# Editing a nanobody against a Desulfobacter KaiB domain

The target was a KaiB domain-containing protein from Desulfobacter; the sequence used may represent a single domain.

Target sequence: MSNKEPARNPGIRRCVARLFVCGDALNSQRARENLRRLRETLDHVEFKVAVIDVNQAPQTALDQGVFVNPALQVLEPAPGMLIYGDLSDLTALASLFPKGDA

Starting nanobody: QVQLQESGGGLVQAGGSLRLSCAASGNISSIIATGWYRQAPGKEREFVAGITSGGITKYADSVKGRFTISRDNAKNTVYLQMNSLKPEDTAVYYCAVFARSGGYYNLVSDYWGQGTQVTVSS

A model of the two together, with the target as the first chain:
């Protein structure tokens, strides 16, 4: 008799990302604040986020396919994702980082 | 998902012109931007030109004034007109499409062509 336990879902515990902003533009200010709120809400996730100002490094943004800003480029977890906009839908964003089973 | 068909590469003498095409099919309403990238042997892939769904264009400094990106919305095709070609432009050119991938989020997925060779002889 062979019973298999269900696979454990470890969730997402680490996020490596770049936040692309355009100086002091209103949407970029909102994105910075909303990212801060997201990090506070998702205390199970270790965030490592670099902020990239496209006014100072435009080729870096374009090399990464970032034609619209603000944008959050998630490098970890794989395979990654690009989220554009001011990050205002915190509930939807939080769902991208599930806590997992214990 | 989005499928891409690239065309227009070839061999041309310095000073000549080529026009690359990137035709998109599938879930094309989700496309927010299309870009051209190139990779020469022994070098990292680099951005060449891009166009957003709203019509904003961007160019690498090395190609400004010589290359023009445009879009034909009726054909869902993005073109790269390459004029005044130099041997330094020799590379494999890739079309990349950036598209929304979900209904609830501003998530973006990237789709890449197989590449087309451009060779500029001196």
């Amino acid at each position: 008799m062979s019973n298999k336990e269900p696979a454990r879902n470890p969730g997402i515990r680490r996020c490596v990302a770049r936040l692309f902003v355009c100086g002091d533009a209103l949407n970029s200010q909102r994105a910075r604040e909303n990212l801060r709120r997201l990090r506070e809400t998702l205390d199970h996730v270790e965030f490592k986020v670099a902020v990239i100002d496209v006014n100072q490094a435009p080729q870096t943004a374009l090399d990464q396919g970032v034609f619209v800003n603000p944008a959050l480029q998630v490098l970890e977890p794989a395979p990654g994702m690009l989220i554009y906009g001011d990050l205002s839908d915190l509930t939807a964003l939080a769902s991208l980082f599930p806590k997992g089973d214990a | 998902q989005v499928q891409l068909q690239e065309s227009g590469g070839g061999l041309v003498q310095a000073g000549g012109s080529l026009r690359l095409s990137c035709a998109a099919s599938g879930n094309i309403s989700s496309i927010i931007a299309t870009g051209w990238y190139r990779q020469a042997p022994g070098k990292e892939r680099e951005f060449v030109a891009g166009i957003t769904s709203g019509g904003i264009t961007k160019y690498a400094d090395s190609v400004k004034g010589r290359f023009t990106i445009s879009r034909d919305n009726a054909k869902n095709t993005v073109y790269l007109q390459m004029n005044s070609l130099k041997p330094e432009d020799t590379a494999v050119y890739y079309c990349a499409v950036f598209a929304r991938s979900g209904g609830y989020y501003n998530l973006v997925s990237d789709y890449w062509g197989q590449g087309t060779q451009v060779t500029v002889s001196s």

The target site comprised a strand (Met81 to Tyr84), a loop bearing Gly65, Phe67 and Val68, and helical surfaces around Leu62 and Ala92. Numbering is sequential along each chain, with no antibody scheme, and all edits were to the nanobody. Every structure and binding outcome here was computed rather than measured.

## Step 1. Positions 98 and 107

Two CDR3 edits were made: phenylalanine 98 to tyrosine and leucine 107 to serine. Phe98 had packed against target Gly65 and Phe67, and Leu107 against Ile83. The variant scored far below the starting design and was discarded. No reliable pose emerged, so a penalty for adding polarity at nonpolar contacts could only be conjectured.

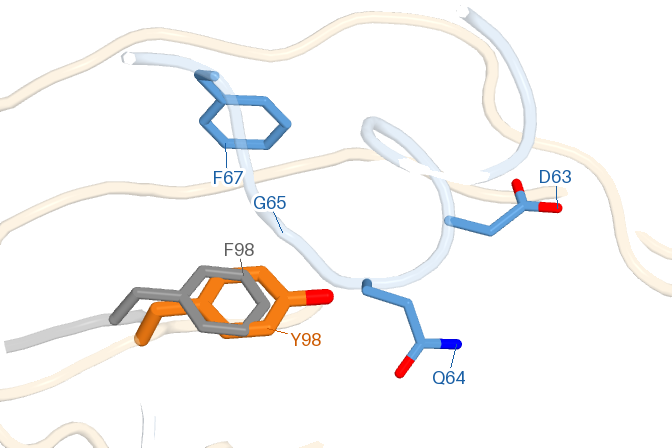
Phenylalanine 98 to tyrosine near target Gly65 and Phe67, with the old side chain gray, the new one orange and target residues blue. Only one of the repeated predictions is pictured each time, with dashes for its possible hydrogen bonds; only those that persist from model to model count as bonds in the text.

## Step 2. Positions 105 and 109

The CDR3 edits were tyrosine 105 to isoleucine and serine 109 to arginine. Tyr105 had contacted target Ala92 and Leu96 and hydrogen-bonded to Ser95; Ser109 had no stable partner. Predicted binding was greatly improved, and this became the running best. Ile105 lost the hydrogen bond but added Leu93 to its contacts, while Arg109 found no lasting partner. Framework Phe47 gained a backbone hydrogen bond to target Gln59. An aliphatic side chain plausibly suited the nonpolar helix face, although neither edit was tested alone.

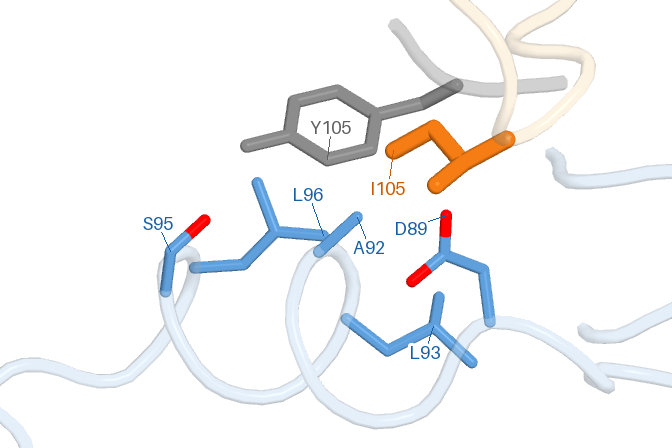
Tyrosine 105 to isoleucine beside target Ala92, Leu93, Ser95 and Leu96.

## Step 3. Positions 58 and 107

This step combined lysine 58 to leucine, in CDR2, with leucine 107 to serine. In the running best, these residues lay against target Leu62 and Met81, respectively. The variant underperformed in silico and was dropped. Leu58 shifted to target Phe67, while Ser107 only grazed Leu82 and Ile83, suggesting that serine was too small and polar to cover the strand.

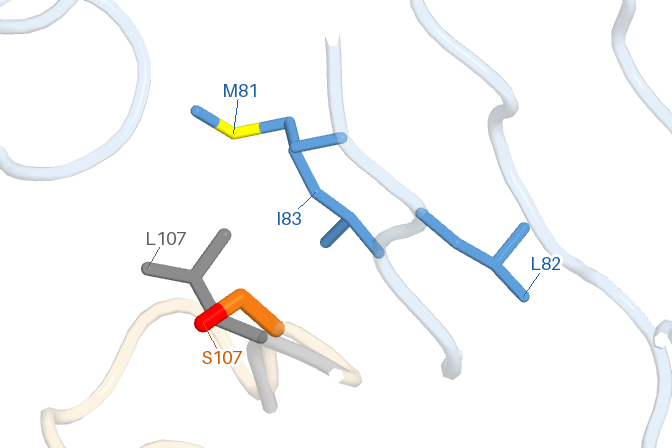
Leucine 107 to serine beside target Met81, Leu82 and Ile83.

## Step 4. Positions 98 and 106

Phenylalanine 98 to tyrosine was paired with asparagine 106 to proline. Phe98 had touched target Gly65 and Phe67; Asn106 had packed against Tyr84 and shared a backbone hydrogen bond with it. The variant was predicted to bind worse and was not kept. Tyr98 retained both contacts, and Pro106 preserved the bond while packing against Ile83 instead. These contacts did not explain the decline.

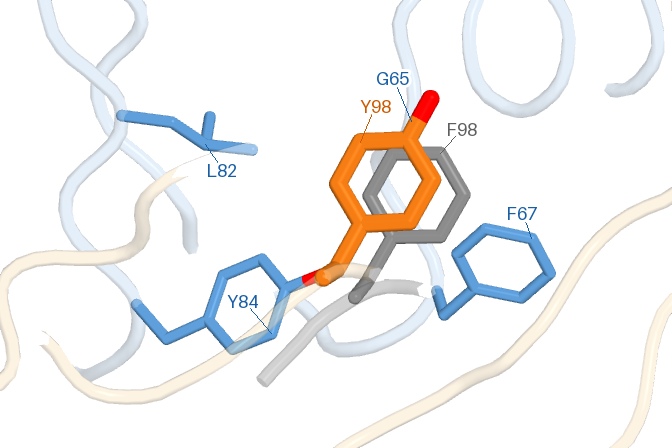
Phenylalanine 98 to tyrosine among target Gly65, Phe67, Leu82 and Tyr84.

## Step 5. Positions 98 and 107

The edits were phenylalanine 98 to glycine, at the contact with target Gly65 and Phe67, and leucine 107 to isoleucine, at the contact with Met81. Predicted binding was sharply reduced, leaving the running best in place. The complex could not be modelled with confidence. Removing the ring seemed the more disruptive edit, but isoleucine's branching may also have mattered.

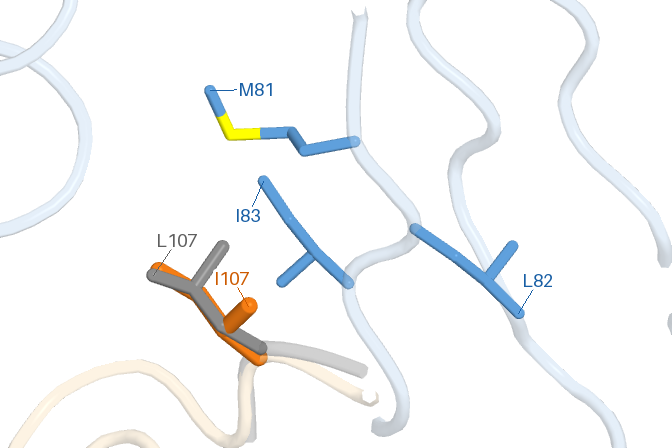
Leucine 107 to isoleucine beside target Met81, Leu82 and Ile83.

## Step 6. Positions 32 and 104

Isoleucine 32 to valine, in CDR1, accompanied tyrosine 104 to isoleucine, in CDR3. The original residues had touched target Tyr84 and Ala92, respectively. Predicted binding was essentially unchanged, and neither edit was adopted. Both replacements kept those partners, suggesting that smaller nonpolar groups sufficed.

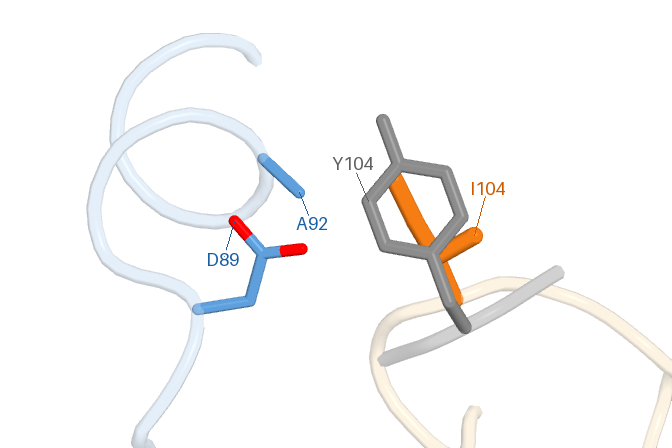
Tyrosine 104 to isoleucine near target Asp89 and Ala92.

## Step 7. Positions 98 and 104

This variant carried phenylalanine 98 to glutamate and tyrosine 104 to asparagine. Phe98 had rested on target Gly65 and Phe67, and Tyr104 on Ala92. It scored below the running best and was set aside. Glu98 kept Phe67 and hydrogen-bonded to Tyr84 but lost Gly65; Asn104 merely brushed Asp89 and Ala92. Nanobody Phe47 also lost its bond to Gln59. The new polar contact apparently did not repay these losses.

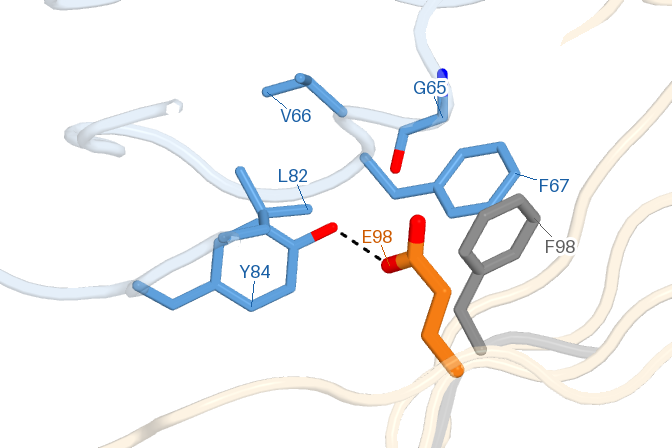
Phenylalanine 98 to glutamate near target Gly65, Phe67 and Tyr84.

## Step 8. Positions 58 and 104

Lysine 58 to glycine was combined with tyrosine 104 to glutamine, altering the contacts with target Leu62 and Ala92. The variant was predicted to bind much worse and was discarded. Gln104 still reached Ala92, but Gly58 had no persistent contact, and the bond from nanobody Phe47 to Gln59 disappeared. Lost packing at position 58 was a plausible, unisolated cause.

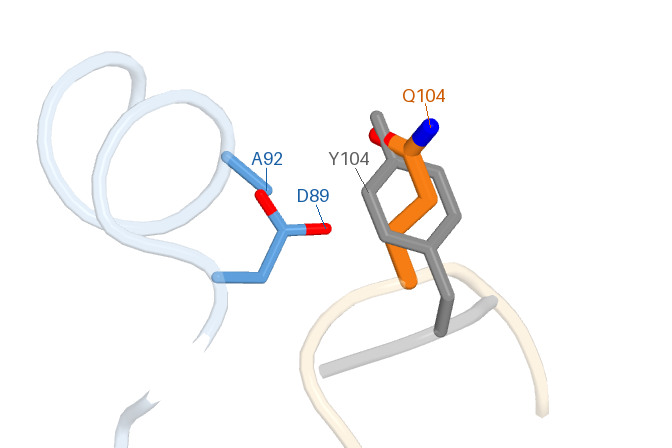
Tyrosine 104 to glutamine near target Asp89 and Ala92.

## Step 9. Positions 105 and 106

The edits were isoleucine 105 to arginine and asparagine 106 to tyrosine. Ile105 had contacted target Ala92, Leu93 and Leu96, while Asn106 had packed against and bonded to Tyr84. The variant scored about level with the running best, which was retained. Arg105 made no sustained contact, and Tyr106 kept only the backbone bond. Nanobody Tyr104, however, gained contacts with Ile83 and Leu93, perhaps substituting for Ile105.

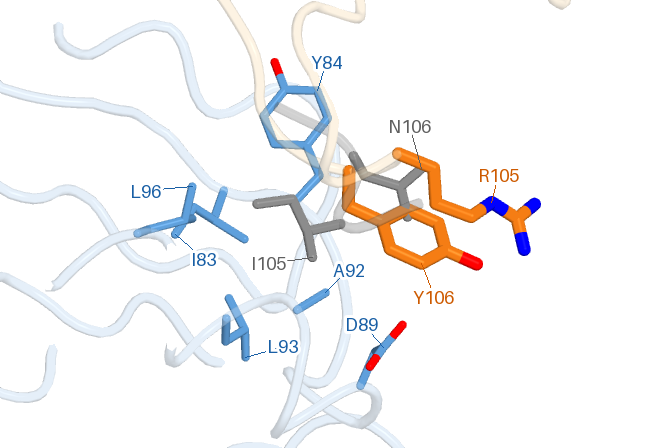
Asparagine 106 to tyrosine and isoleucine 105 to arginine near target Ile83, Tyr84, Ala92, Leu93 and Leu96.

## Step 10. Positions 33 and 107

Alanine 33 to leucine, in CDR1, was paired with leucine 107 to phenylalanine. The original residues had touched target Phe67 and Met81, respectively. The variant underperformed heavily in silico and was dropped. Both larger residues kept their partners, but nanobody Phe47 lost its packing against Asp63, and Lys58 against Leu62. The added bulk may have displaced that side of the interface.

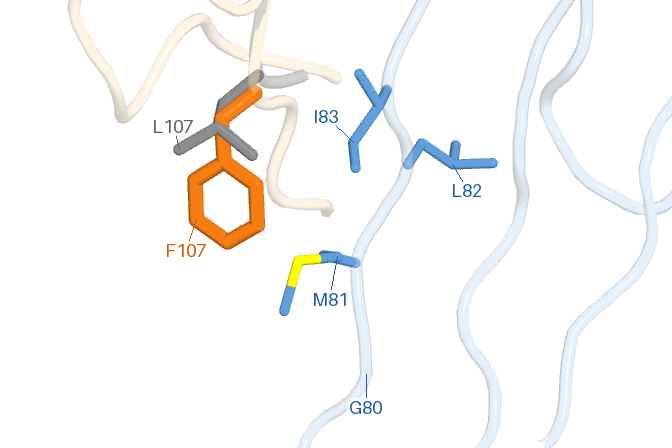
Leucine 107 to phenylalanine beside target Met81, Leu82 and Ile83.

## Step 11. Positions 50 and 98

This step introduced glycine 50 to methionine, in CDR2, and phenylalanine 98 to asparagine. Gly50 had scarcely reached target Phe67, whereas Phe98 packed against both Phe67 and Gly65. Predicted binding was greatly reduced, so neither edit was kept. Met50, Asn98 and framework Tyr37 all contacted Phe67, and Asn98 hydrogen-bonded to the target loop's backbone. Nanobody Phe47, however, lost its packing against Asp63 and Phe67 and its bond to Gln59, possibly because methionine crowded it out.

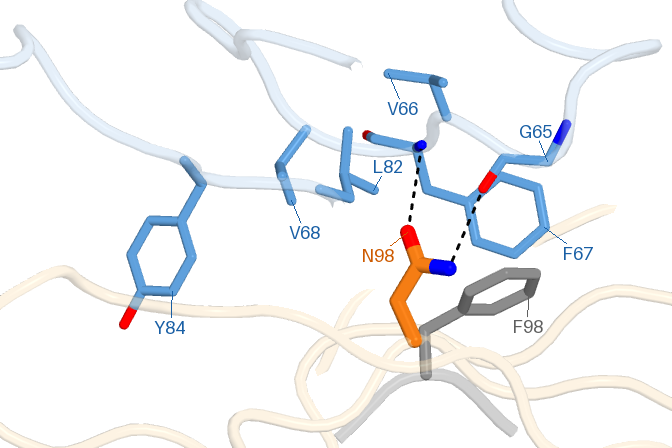
Phenylalanine 98 to asparagine near target Gly65, Phe67 and Val68.

## Step 12. Positions 32 and 107

Isoleucine 32 to phenylalanine accompanied leucine 107 to methionine, at the contacts with target Tyr84 and Met81. The variant scored below the running best and was not adopted. Phe32 moved to Val68, Met107 stayed on Met81, and nanobody Arg100 regained the packing and hydrogen bond with Tyr84 seen in the starting design. The contacts offered no clear explanation.

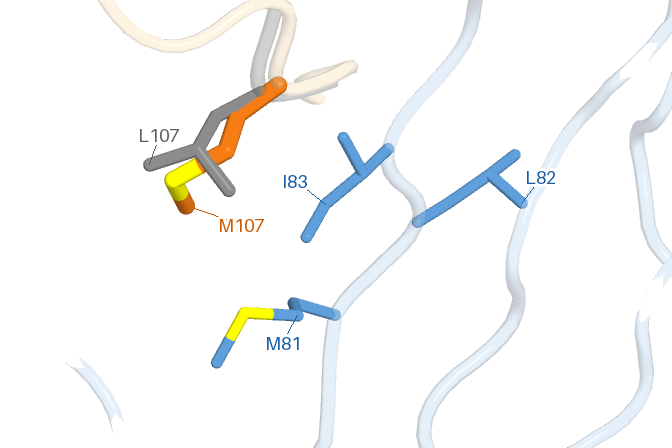
Leucine 107 to methionine beside target Met81, Leu82 and Ile83.

## Step 13. Positions 98 and 105

The edits were phenylalanine 98 to proline and isoleucine 105 to valine. Phe98 had covered target Gly65 and Phe67, and Ile105 had touched Ala92, Leu93 and Leu96. The variant was predicted to bind far worse and was discarded. It yielded no dependable pose; proline may have both removed aromatic packing and distorted the base of CDR3.

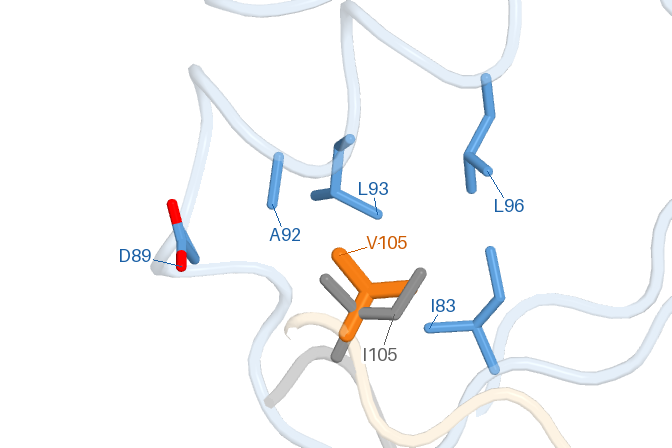
Isoleucine 105 to valine near target Ala92, Leu93 and Leu96.

## Step 14. Positions 58 and 106

Lysine 58 to leucine was combined with asparagine 106 to proline. Lys58 had lain against target Leu62, and Asn106 had packed against and bonded to Tyr84. The variant outperformed the running best in silico and replaced it. Leu58 contacted Phe67, while Pro106 packed against Ile83 and Tyr84 and kept the backbone bond, for which its carbonyl remained available. Nanobody Ile105 gained Ile83, and Arg100 replaced Ile32 against Tyr84, although Phe47 lost its bond to Gln59.

Added nonpolar packing and a stiffer loop may have contributed. Both edits had appeared in lower-scoring pairs, which suggested that Ser107 and Tyr98 were the liabilities in steps 3 and 4.

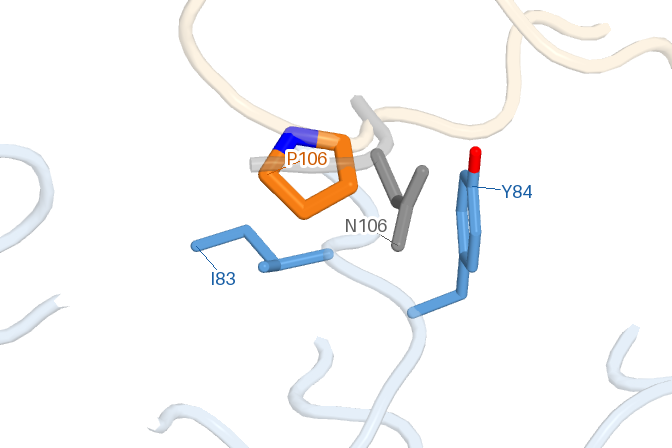
Asparagine 106 to proline beside target Ile83 and Tyr84.

## Step 15. Positions 104 and 106

Tyrosine 104 to glutamate was paired with proline 106 to leucine. Tyr104 had touched target Ala92, and Pro106 had touched Ile83 and Tyr84. Predicted binding was reduced, and the running best stood. Glu104 lay near target Asp89, probably causing repulsion. Leu106 kept its packing and bond with Tyr84 but lost Ile83, and nanobody Ile105 exchanged Ala92 for Asp89.

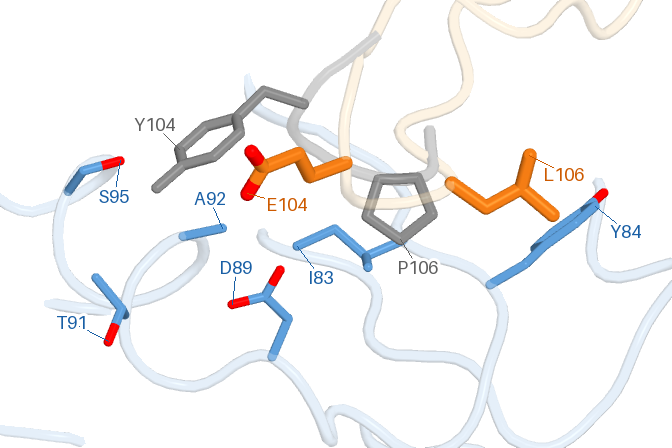
Proline 106 to leucine and tyrosine 104 to glutamate near target Ile83, Tyr84, Asp89 and Ala92.

## Step 16. Positions 98 and 106

The edits were phenylalanine 98 to alanine, at the contact with target Gly65 and Phe67, and proline 106 to valine, at the contact with Ile83 and Tyr84. The variant scored far below the running best and was dropped. No trustworthy pose was obtained, consistent with a need for Phe98, though valine's share was unknown.

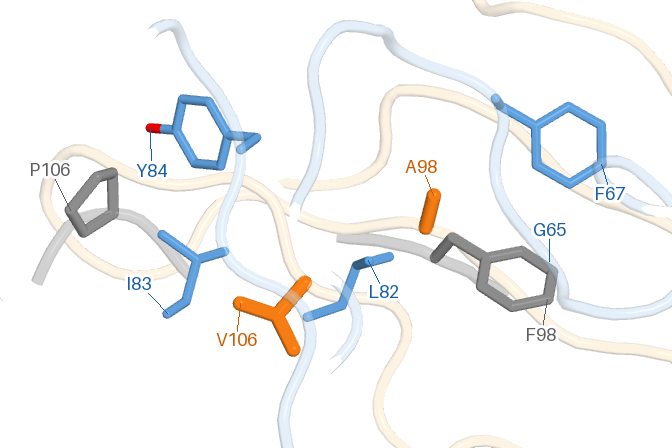
Proline 106 to valine and phenylalanine 98 to alanine, overlaid on the earlier design's pose near target Gly65, Phe67, Ile83 and Tyr84.

## Final design and target preferences

The step 14 design, carrying Leu58, Ile105, Pro106 and Arg109, was best overall. It had a confidently modelled interface and was predicted to bind far better than the starting nanobody.

Final sequence: QVQLQESGGGLVQAGGSLRLSCAASGNISSIIATGWYRQAPGKEREFVAGITSGGITLYADSVKGRFTISRDNAKNTVYLQMNSLKPEDTAVYYCAVFARSGGYIPLVRDYWGQGTQVTVSS

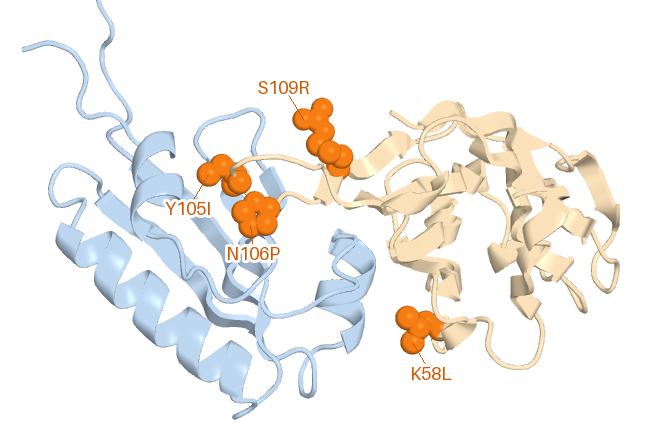
The final complex, with the target pale blue, the nanobody pale orange and side chains differing from the start as orange spheres.

The predictions favored nonpolar packing around target Phe67, supplied by nanobody Ala33, Phe47, Leu58 and Phe98, with framework Tyr37 and Phe47 also hydrogen-bonding to Leu62 and Asp63. Along the target strand, they favored backbone bonds from Pro106 to Tyr84 and Val108 to Leu82, with Leu107 covering Met81 and Ile83. The helix face at Ala92, Leu93 and Leu96 suited a hydrophobic side chain such as Ile105, although Tyr104 appeared able to compensate for its loss.

Every variant replacing Phe98 or Leu107 scored lower. The predictions also disfavored added bulk at nanobody positions 32, 33 and 50, glycine at 58, and polar replacements at 104, including an acidic one beside target Asp89. Because all edits came in pairs, these preferences remained inferences.